A helical minibinder against a Pseudomonadaceae DNA-binding protein

The starting design, a 91-residue minibinder, lay with its third and fourth helices against a DNA-binding protein from Pseudomonadaceae. All structures and binding outcomes here were computed, not measured.

Target sequence: MGELMKKSPIGRERVGITDAARLLRVSVTELKDAIRQGKPVHGVQLPKAILIGAHYQFWLDELMAMELHQR

Starting design: QSRDRIERLRREENYDDAFEALEEYLREKVAEAAARRRRGGDDDEDEYDIYALLYRIFRRLMRRVRRQRNPREAKKYLIQKIIALLLWLEQ

Here is the predicted structure of the unmutated complex.
């Protein structure tokens, strides 16, 4: 899945919903709602969530590519 | 201050020392945040949770580095990735 898109010798990292919410500085509930409704977080569109079973995950590098500035 | 040391070691291509300095930096940040929380400080800031997450990511990637045929090259990528994440979180 993401293994064939490896861009570095250590590969890509995924984070679950709780860790993603922490990185984005929102609650888990808020993030889940944004995923379901296609809404932005802090005014920036989320990358596509990966659904594995009943759990949402995100590629870490895609979260880091969100331009969450004000800076 | 200690981030400057990590970046200097990285520029010098001293990836072994940079790797150890980065681990120490993250451990110290987790410890400082935990101590601050215990003193009844904060809580509105989830600083502890953020550094703990960074440390978990670092350790997971470190295990992958140890499995690489060329660990020195892999350490370079790990250091770059964690520094990028630190900068992203602190901006």
């Amino acid at each position: 899945m993401g293994e064939l898109m490896k861009k570095s010798p250590i590969g890509r990292e995924r984070v679950g919903i709780t860790d993603a919410a922490r990185l984005l500085r929102v609650s888990v509930t808020e993030l889940k709602d944004a995923i379901r409704q296609g809404k932005p977080v802090h005014g920036v569109q989320l990358p596509k969530a990966i659904l594995i079973g009943a759990h949402y995950q995100f590629w870490l590098d895609e979260l880091m590519a969100m331009e969450l500035h004000q800076r | 201050q200690s981030r400057d040391r990590i970046e200097r070691l990285r520029r010098e291509e001293n990836y072994d020392d940079a790797f150890e300095a980065l681990e120490e930096y993250l451990r110290e940040k987790v410890a400082e945040a935990a101590a601050r929380r215990r003193r009844g400080g904060d809580d509105d800031e989830d600083e502890y949770d953020i550094y703990a997450l960074l440390y978990r990511i670092f350790r997971r990637l470190m295990r992958r580095v140890r499995r690489q045929r060329n660990p020195r090259e892999a350490k370079k990528y790990l250091i770059q990735k964690i520094i990028a994440l630190l900068l992203w979180l602190e901006q």

Helix 3 supplied the salt bridges: binder Asp49 paired with target Arg22, binder Arg56 with target Asp19, and binder Arg60 and Arg64 with target Glu13. On helix 4, Tyr77 rested on the target loop around Pro9, while Leu85, Trp88 and Leu89 covered a hydrophobic patch that included target Leu23, Leu60 and Met64. This design was the first reference, meaning the best design so far, from which each variant was made and against which it was ranked.

1. R60N and R64M replaced the two helix 3 arginines paired with target Glu13; Arg64 also hydrogen-bonded to the target backbone at Ile10 and Arg12. The variant ranked far lower and could not be placed reliably on the target. Removing both positive charges probably undid an anchor on this loop.

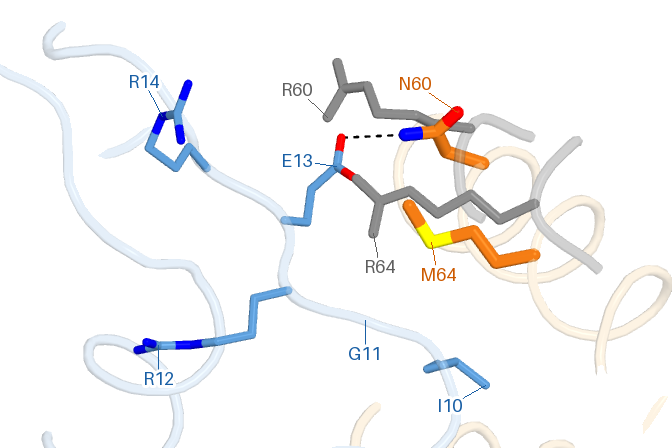
R60N and R64M near target Ile10 to Arg14, with old side chains gray, new ones orange and target residues blue. Here and below, any dashes link polar atoms that lie close in one sampled model; only those that persist from model to model count as bonds in the text.

2. R60D reversed a charge facing target Glu13, and Q68M replaced a loop glutamine hydrogen-bonded to the backbone of target Pro9. The result was a predicted loss. Met68 lay against target Pro9 and Ile10, but Asp60 found no lasting partner. The added packing apparently could not repay the lost polar bonds.

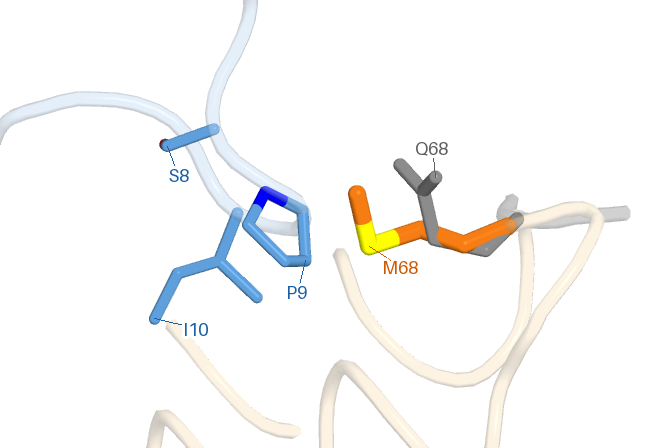
Q68M beside target Ser8, Pro9 and Ile10.

3. R64I changed the arginine holding the target loop from Ile10 to Glu13, and L78H changed a helix 4 leucine that grazed target Ile10. A large predicted loss followed, with no dependable binding arrangement. Isoleucine's side chain can form neither hydrogen bonds nor a salt bridge, a likely cause, though the histidine may have contributed.

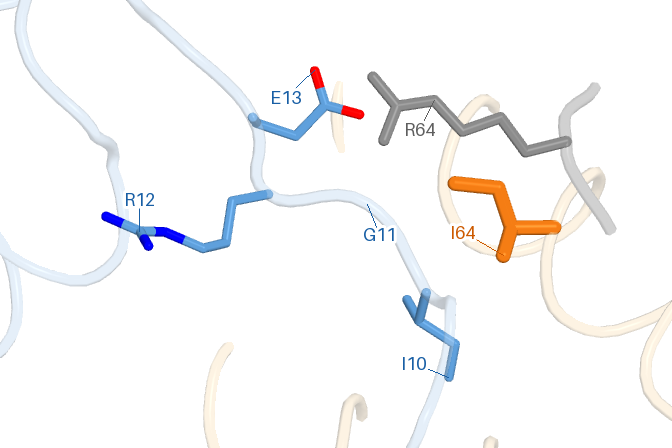
R64I facing target Ile10 to Glu13.

4. L53I altered a helix 3 contact with target Asp19 and Leu23, and L89P a helix 4 contact with the same Leu23. This variant ranked lower. Ile53 now met target Arg22 and Leu23, and Pro89 met target Arg25. Binder Leu85 and Trp88 lost some of their contacts, suggesting that proline had disturbed the end of helix 4.

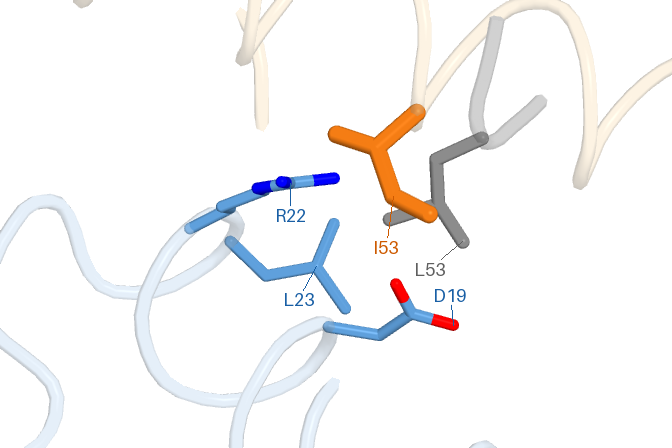
L53I with target Asp19, Arg22 and Leu23.

5. R56D and R60D put aspartates in place of the helix 3 arginines paired with target Asp19 and Glu13. The design ranked far below the reference, and its placement became uncertain. Acid facing acid presumably turned attraction into repulsion.

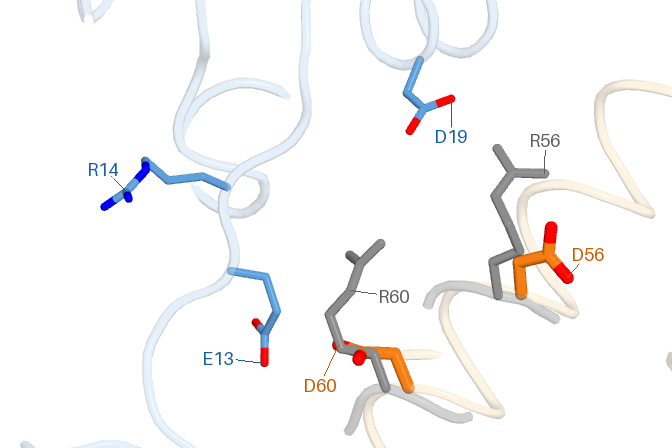
R56D and R60D near target Glu13, Arg14 and Asp19.

6. On helix 4, Y77T shortened a residue lying across target Ser8, Pro9 and Ile10, and E90M changed one with no stable contact. The ranking was about level, so the reference stayed. Thr77 still reached target Pro9 and Ile10, and Met90 stayed uninvolved. The aromatic ring seemed dispensable in this setting.

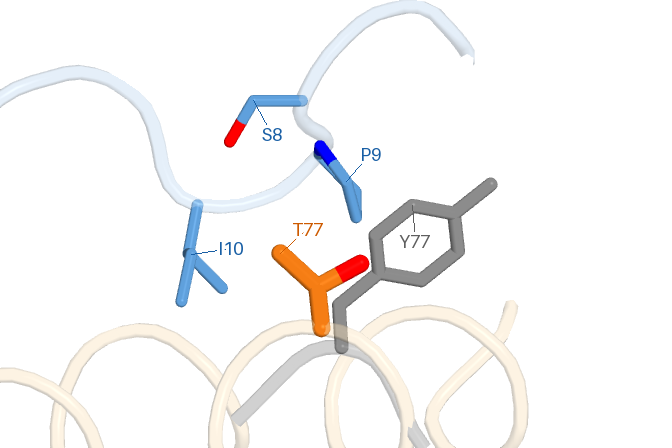
Y77T alongside target Ser8, Pro9 and Ile10.

7. L53A trimmed the leucine against target Asp19 and Leu23, and K81I replaced a helix 4 lysine hydrogen-bonded to the backbone of target Gly11. The pair gave a large predicted gain and became the reference. Ile81 settled against target Leu4 and Met5, Ala53 still touched target Asp19, and binder Ile57 and Arg60 reached target Val15 and Asp19, respectively. Isoleucine probably suited the nonpolar surface, while alanine may have let helix 3 sit closer; their shares could not be separated.

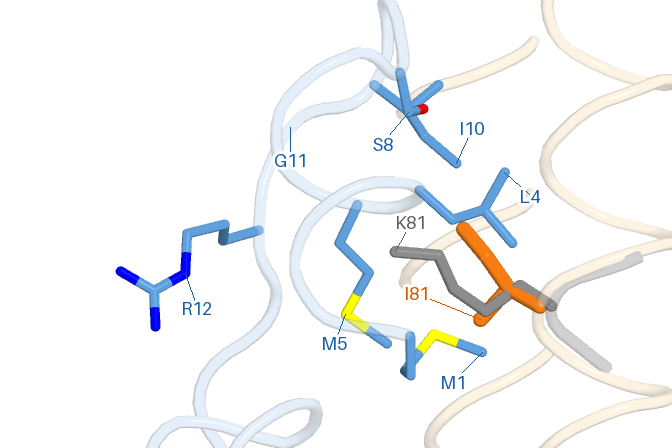
K81I among target residues including Leu4, Met5 and Gly11.

8. L78Q changed the leucine skimming target Ile10, and L85I the one seated on target Leu60 and Met64. They brought a predicted loss. The binder shifted, Gln78 held no contact, Ile85 only brushed target Met64, and binder Arg64 let go of target Ile10. Branching nearer the backbone may have fitted the patch at position 85 less well.

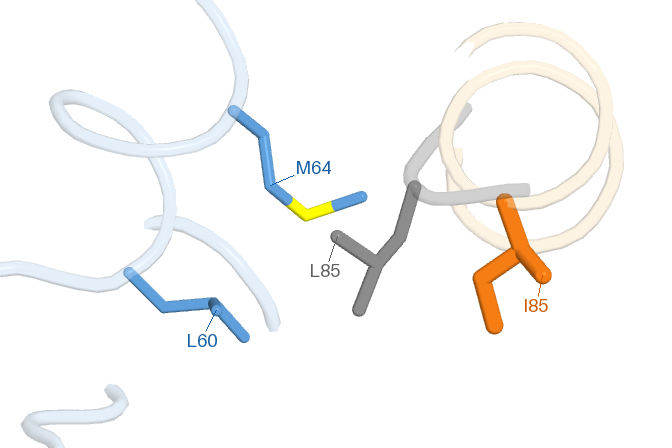
L85I opposite target Leu60 and Met64.

9. R64Y replaced the arginine bonded to target Ile10, Arg12 and Glu13. L89M replaced a leucine that touched target Leu23 and hydrogen-bonded through its backbone to target Arg25. The variant ranked far lower, with no trustworthy model of the complex. Tyrosine probably could not reproduce arginine's combination of charge and hydrogen bonding.

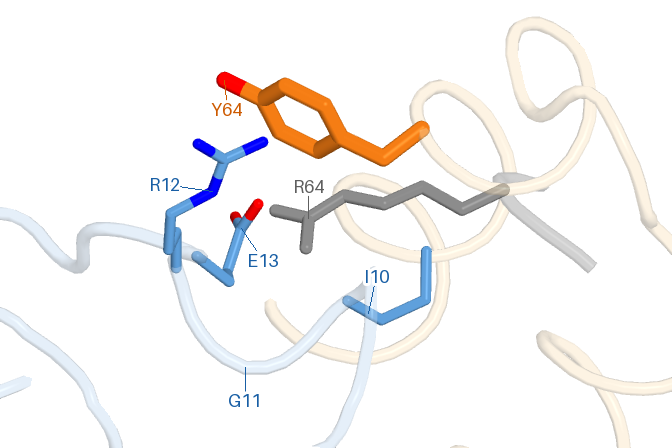
R64Y next to target Ile10 to Glu13.

10. I50V shortened a helix 3 residue resting on target Arg25, and A84K lengthened a helix 4 residue that scarcely reached target Met1 and Met64. This variant ranked higher and became the reference. Lys84 lay along target Met1 and Leu4, probably using its hydrocarbon stem. Val50 stayed on target Arg25, which gained a salt bridge from binder Glu47. These additions apparently outweighed losses that included the bridge from binder Asp49 to target Arg22.

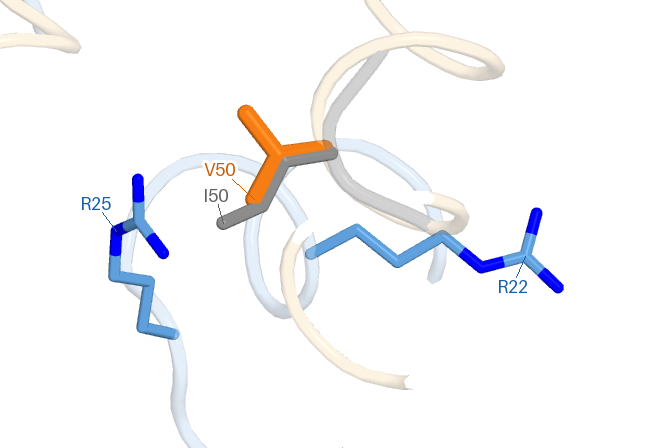
I50V with target Arg22 and Arg25.

11. F19L in helix 2 and G41S in a loop changed binder residues with no persistent target contact. The ranking hardly moved, and neither mutation was kept. The new residues also stayed out of the interface, and contacts that appeared elsewhere brought no evident benefit.

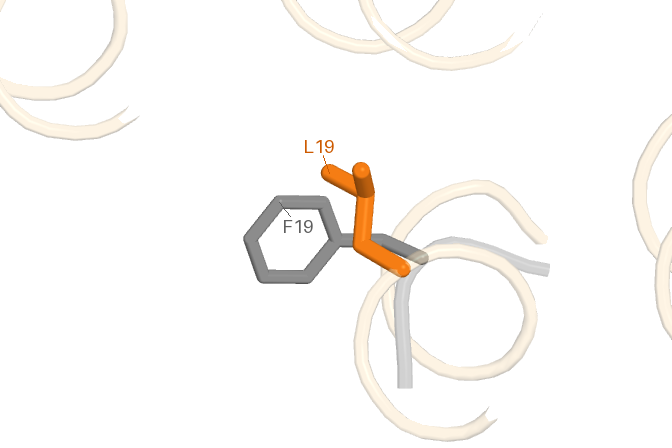
F19L, with no target residue near enough to be shown.

12. D46W enlarged a helix 3 residue at the fringe of target Arg25, and I81F enlarged the one on target Leu4 and Met5. There was no clear predicted gain or loss, and the reference stood. Trp46 covered target Arg25 and Val26, and Phe81 met target Met5, Leu60 and Met64, but binder Glu47 lost its salt bridge. New and lost contacts may have roughly cancelled.

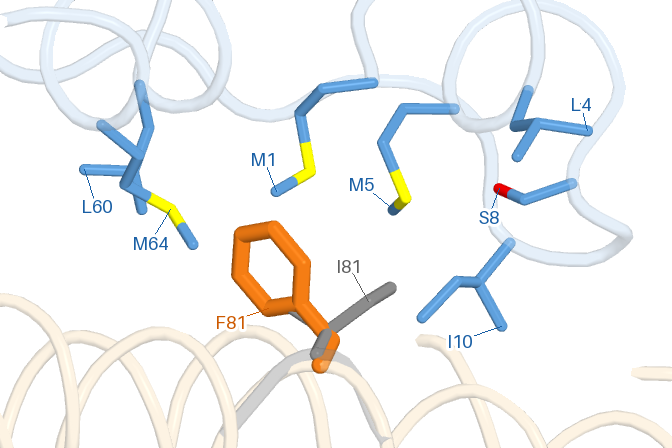
I81F amid target residues including Leu4, Met5, Leu60 and Met64.

13. D46G removed the side chain grazing target Arg25, and R64M replaced the arginine bonded to the target loop. The predicted loss was large. Met64 preserved packing on target Ile10 but none of the polar bonds, which suggested that packing alone was insufficient there. Gly46 may also have loosened helix 3, since neighboring Glu47 lost its bridge to target Arg25.

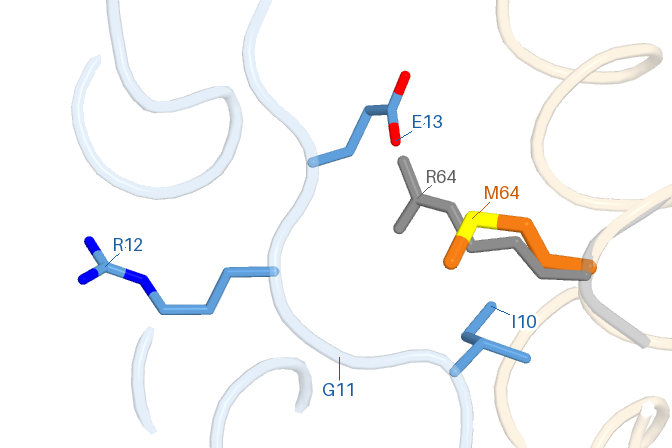
R64M beside target Ile10 to Glu13.

14. I81A and L85V shrank the helix 4 residues lying on target Leu4 and Met5 and on target Leu60 and Met64, respectively. Together they ranked far lower. Val85 retained only target Met64, which Ala81 hardly reached, and the contacts of helix 3 rearranged. The smaller side chains likely left the hydrophobic surface underfilled.

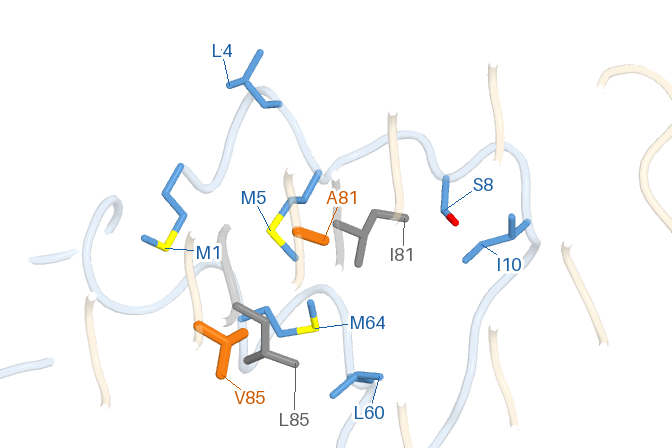
I81A and L85V near target Leu4, Met5, Leu60 and Met64.

15. E47R reversed the helix 3 charge paired with target Arg25, and L78F enlarged the leucine just touching target Ile10. A large predicted loss resulted. Phe78 made fuller contact with target Ile10, but Arg47 sat close to the equally positive target Arg25, and binder Ala53 and Arg60 parted from target Asp19. Repulsion may have displaced helix 3, even though binder Asp46 took over the salt bridge.

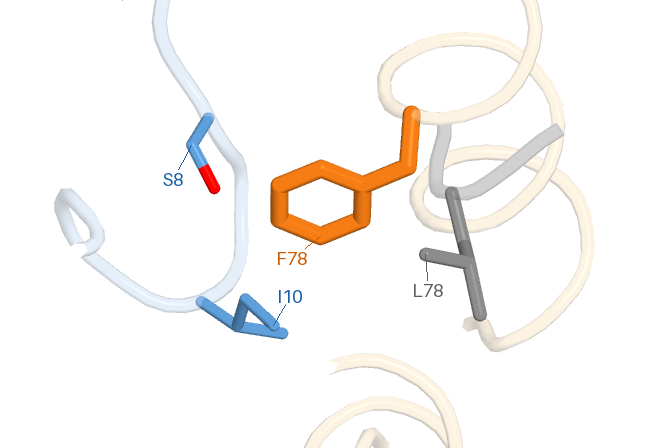
L78F by target Ser8 and Ile10.

16. L54V shortened a helix 3 leucine that brushed target Leu23, and L89V shortened the helix 4 leucine resting on it. With a predicted gain, this variant became the reference. Val54 remained marginal, while Val89 traded that packing for a hydrogen bond from its backbone to target Arg25. The same bond had appeared in variants 11 and 12 without a gain, so the contacts did not fully explain the result.

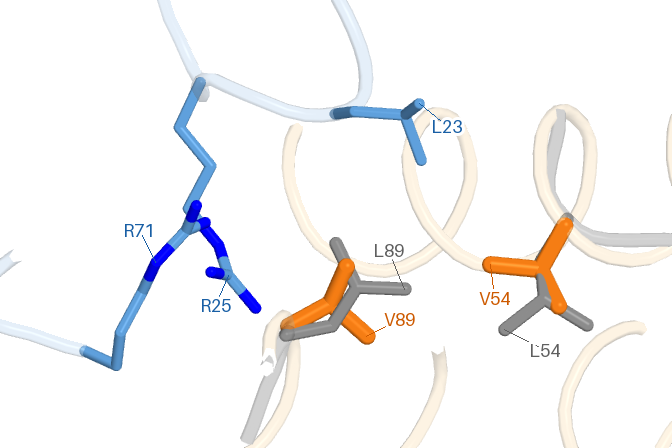
L54V and L89V with target Leu23, Arg25 and Arg71.

17. V50E changed the valine on target Arg25, and A53R the alanine against target Asp19, Arg22 and Leu23. The variant ranked far below the reference. Glu50 paired with target Arg25 and Arg53 with target Asp19, but binder Glu47 lost its own bridge, and Arg53 lay near the positive target Arg22. Glu50 probably just replaced an existing pairing, while Arg53 added bulk and repulsion.

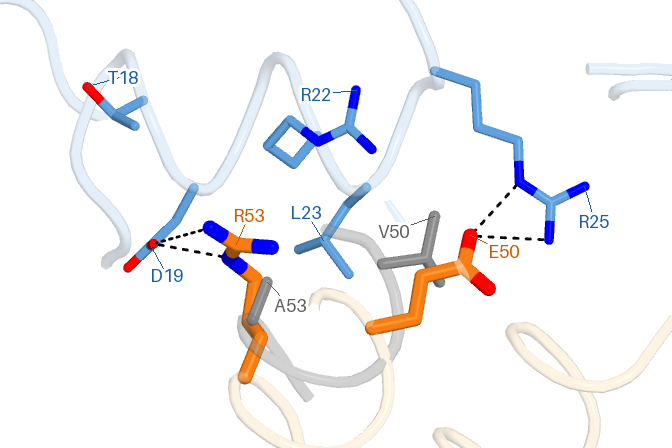
V50E and A53R near target Asp19, Arg22, Leu23 and Arg25.

The best design was variant 16, which carried I50V, L53A, L54V, K81I, A84K and L89V. It ranked far higher than the start, and its interface was predicted with confidence.

Final design: QSRDRIERLRREENYDDAFEALEEYLREKVAEAAARRRRGGDDDEDEYDVYAAVYRIFRRLMRRVRRQRNPREAKKYLIQIIIKLLLWVEQ

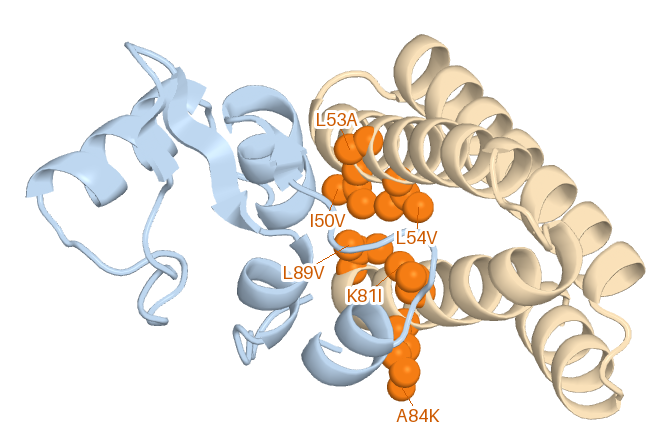
The final complex, with the target pale blue, the binder pale orange and side chains that differ from the start as orange spheres.

Since mutations came in pairs, preferences at single positions were inferred. On binder helix 3, the predictions favored complementary charges: Arg56 toward target Asp19, Arg60 and Arg64 toward target Glu13, and Glu47 and Asp49 toward target Arg25 and Arg22. Arg64 also held the target loop's backbone, and every variant lacking it ranked far lower. Among these charges, small nonpolar residues were favored, with valine at 50 and alanine at 53.

On helix 4, the predictions favored hydrophobic coverage: isoleucine or phenylalanine at 81 against target Met5, a long side chain such as lysine at 84 along target Met1 and Leu4, and leucine at 85 on target Leu60 and Met64. Binder Trp88, never varied, spread across the patch around target Leu23 and Met64. The changes to avoid, by these predictions, were replacing Arg64, reversing the charges at binder positions 47, 56 or 60, putting a bulky positive residue at 53, shrinking 81 and 85 together, and placing proline at 89.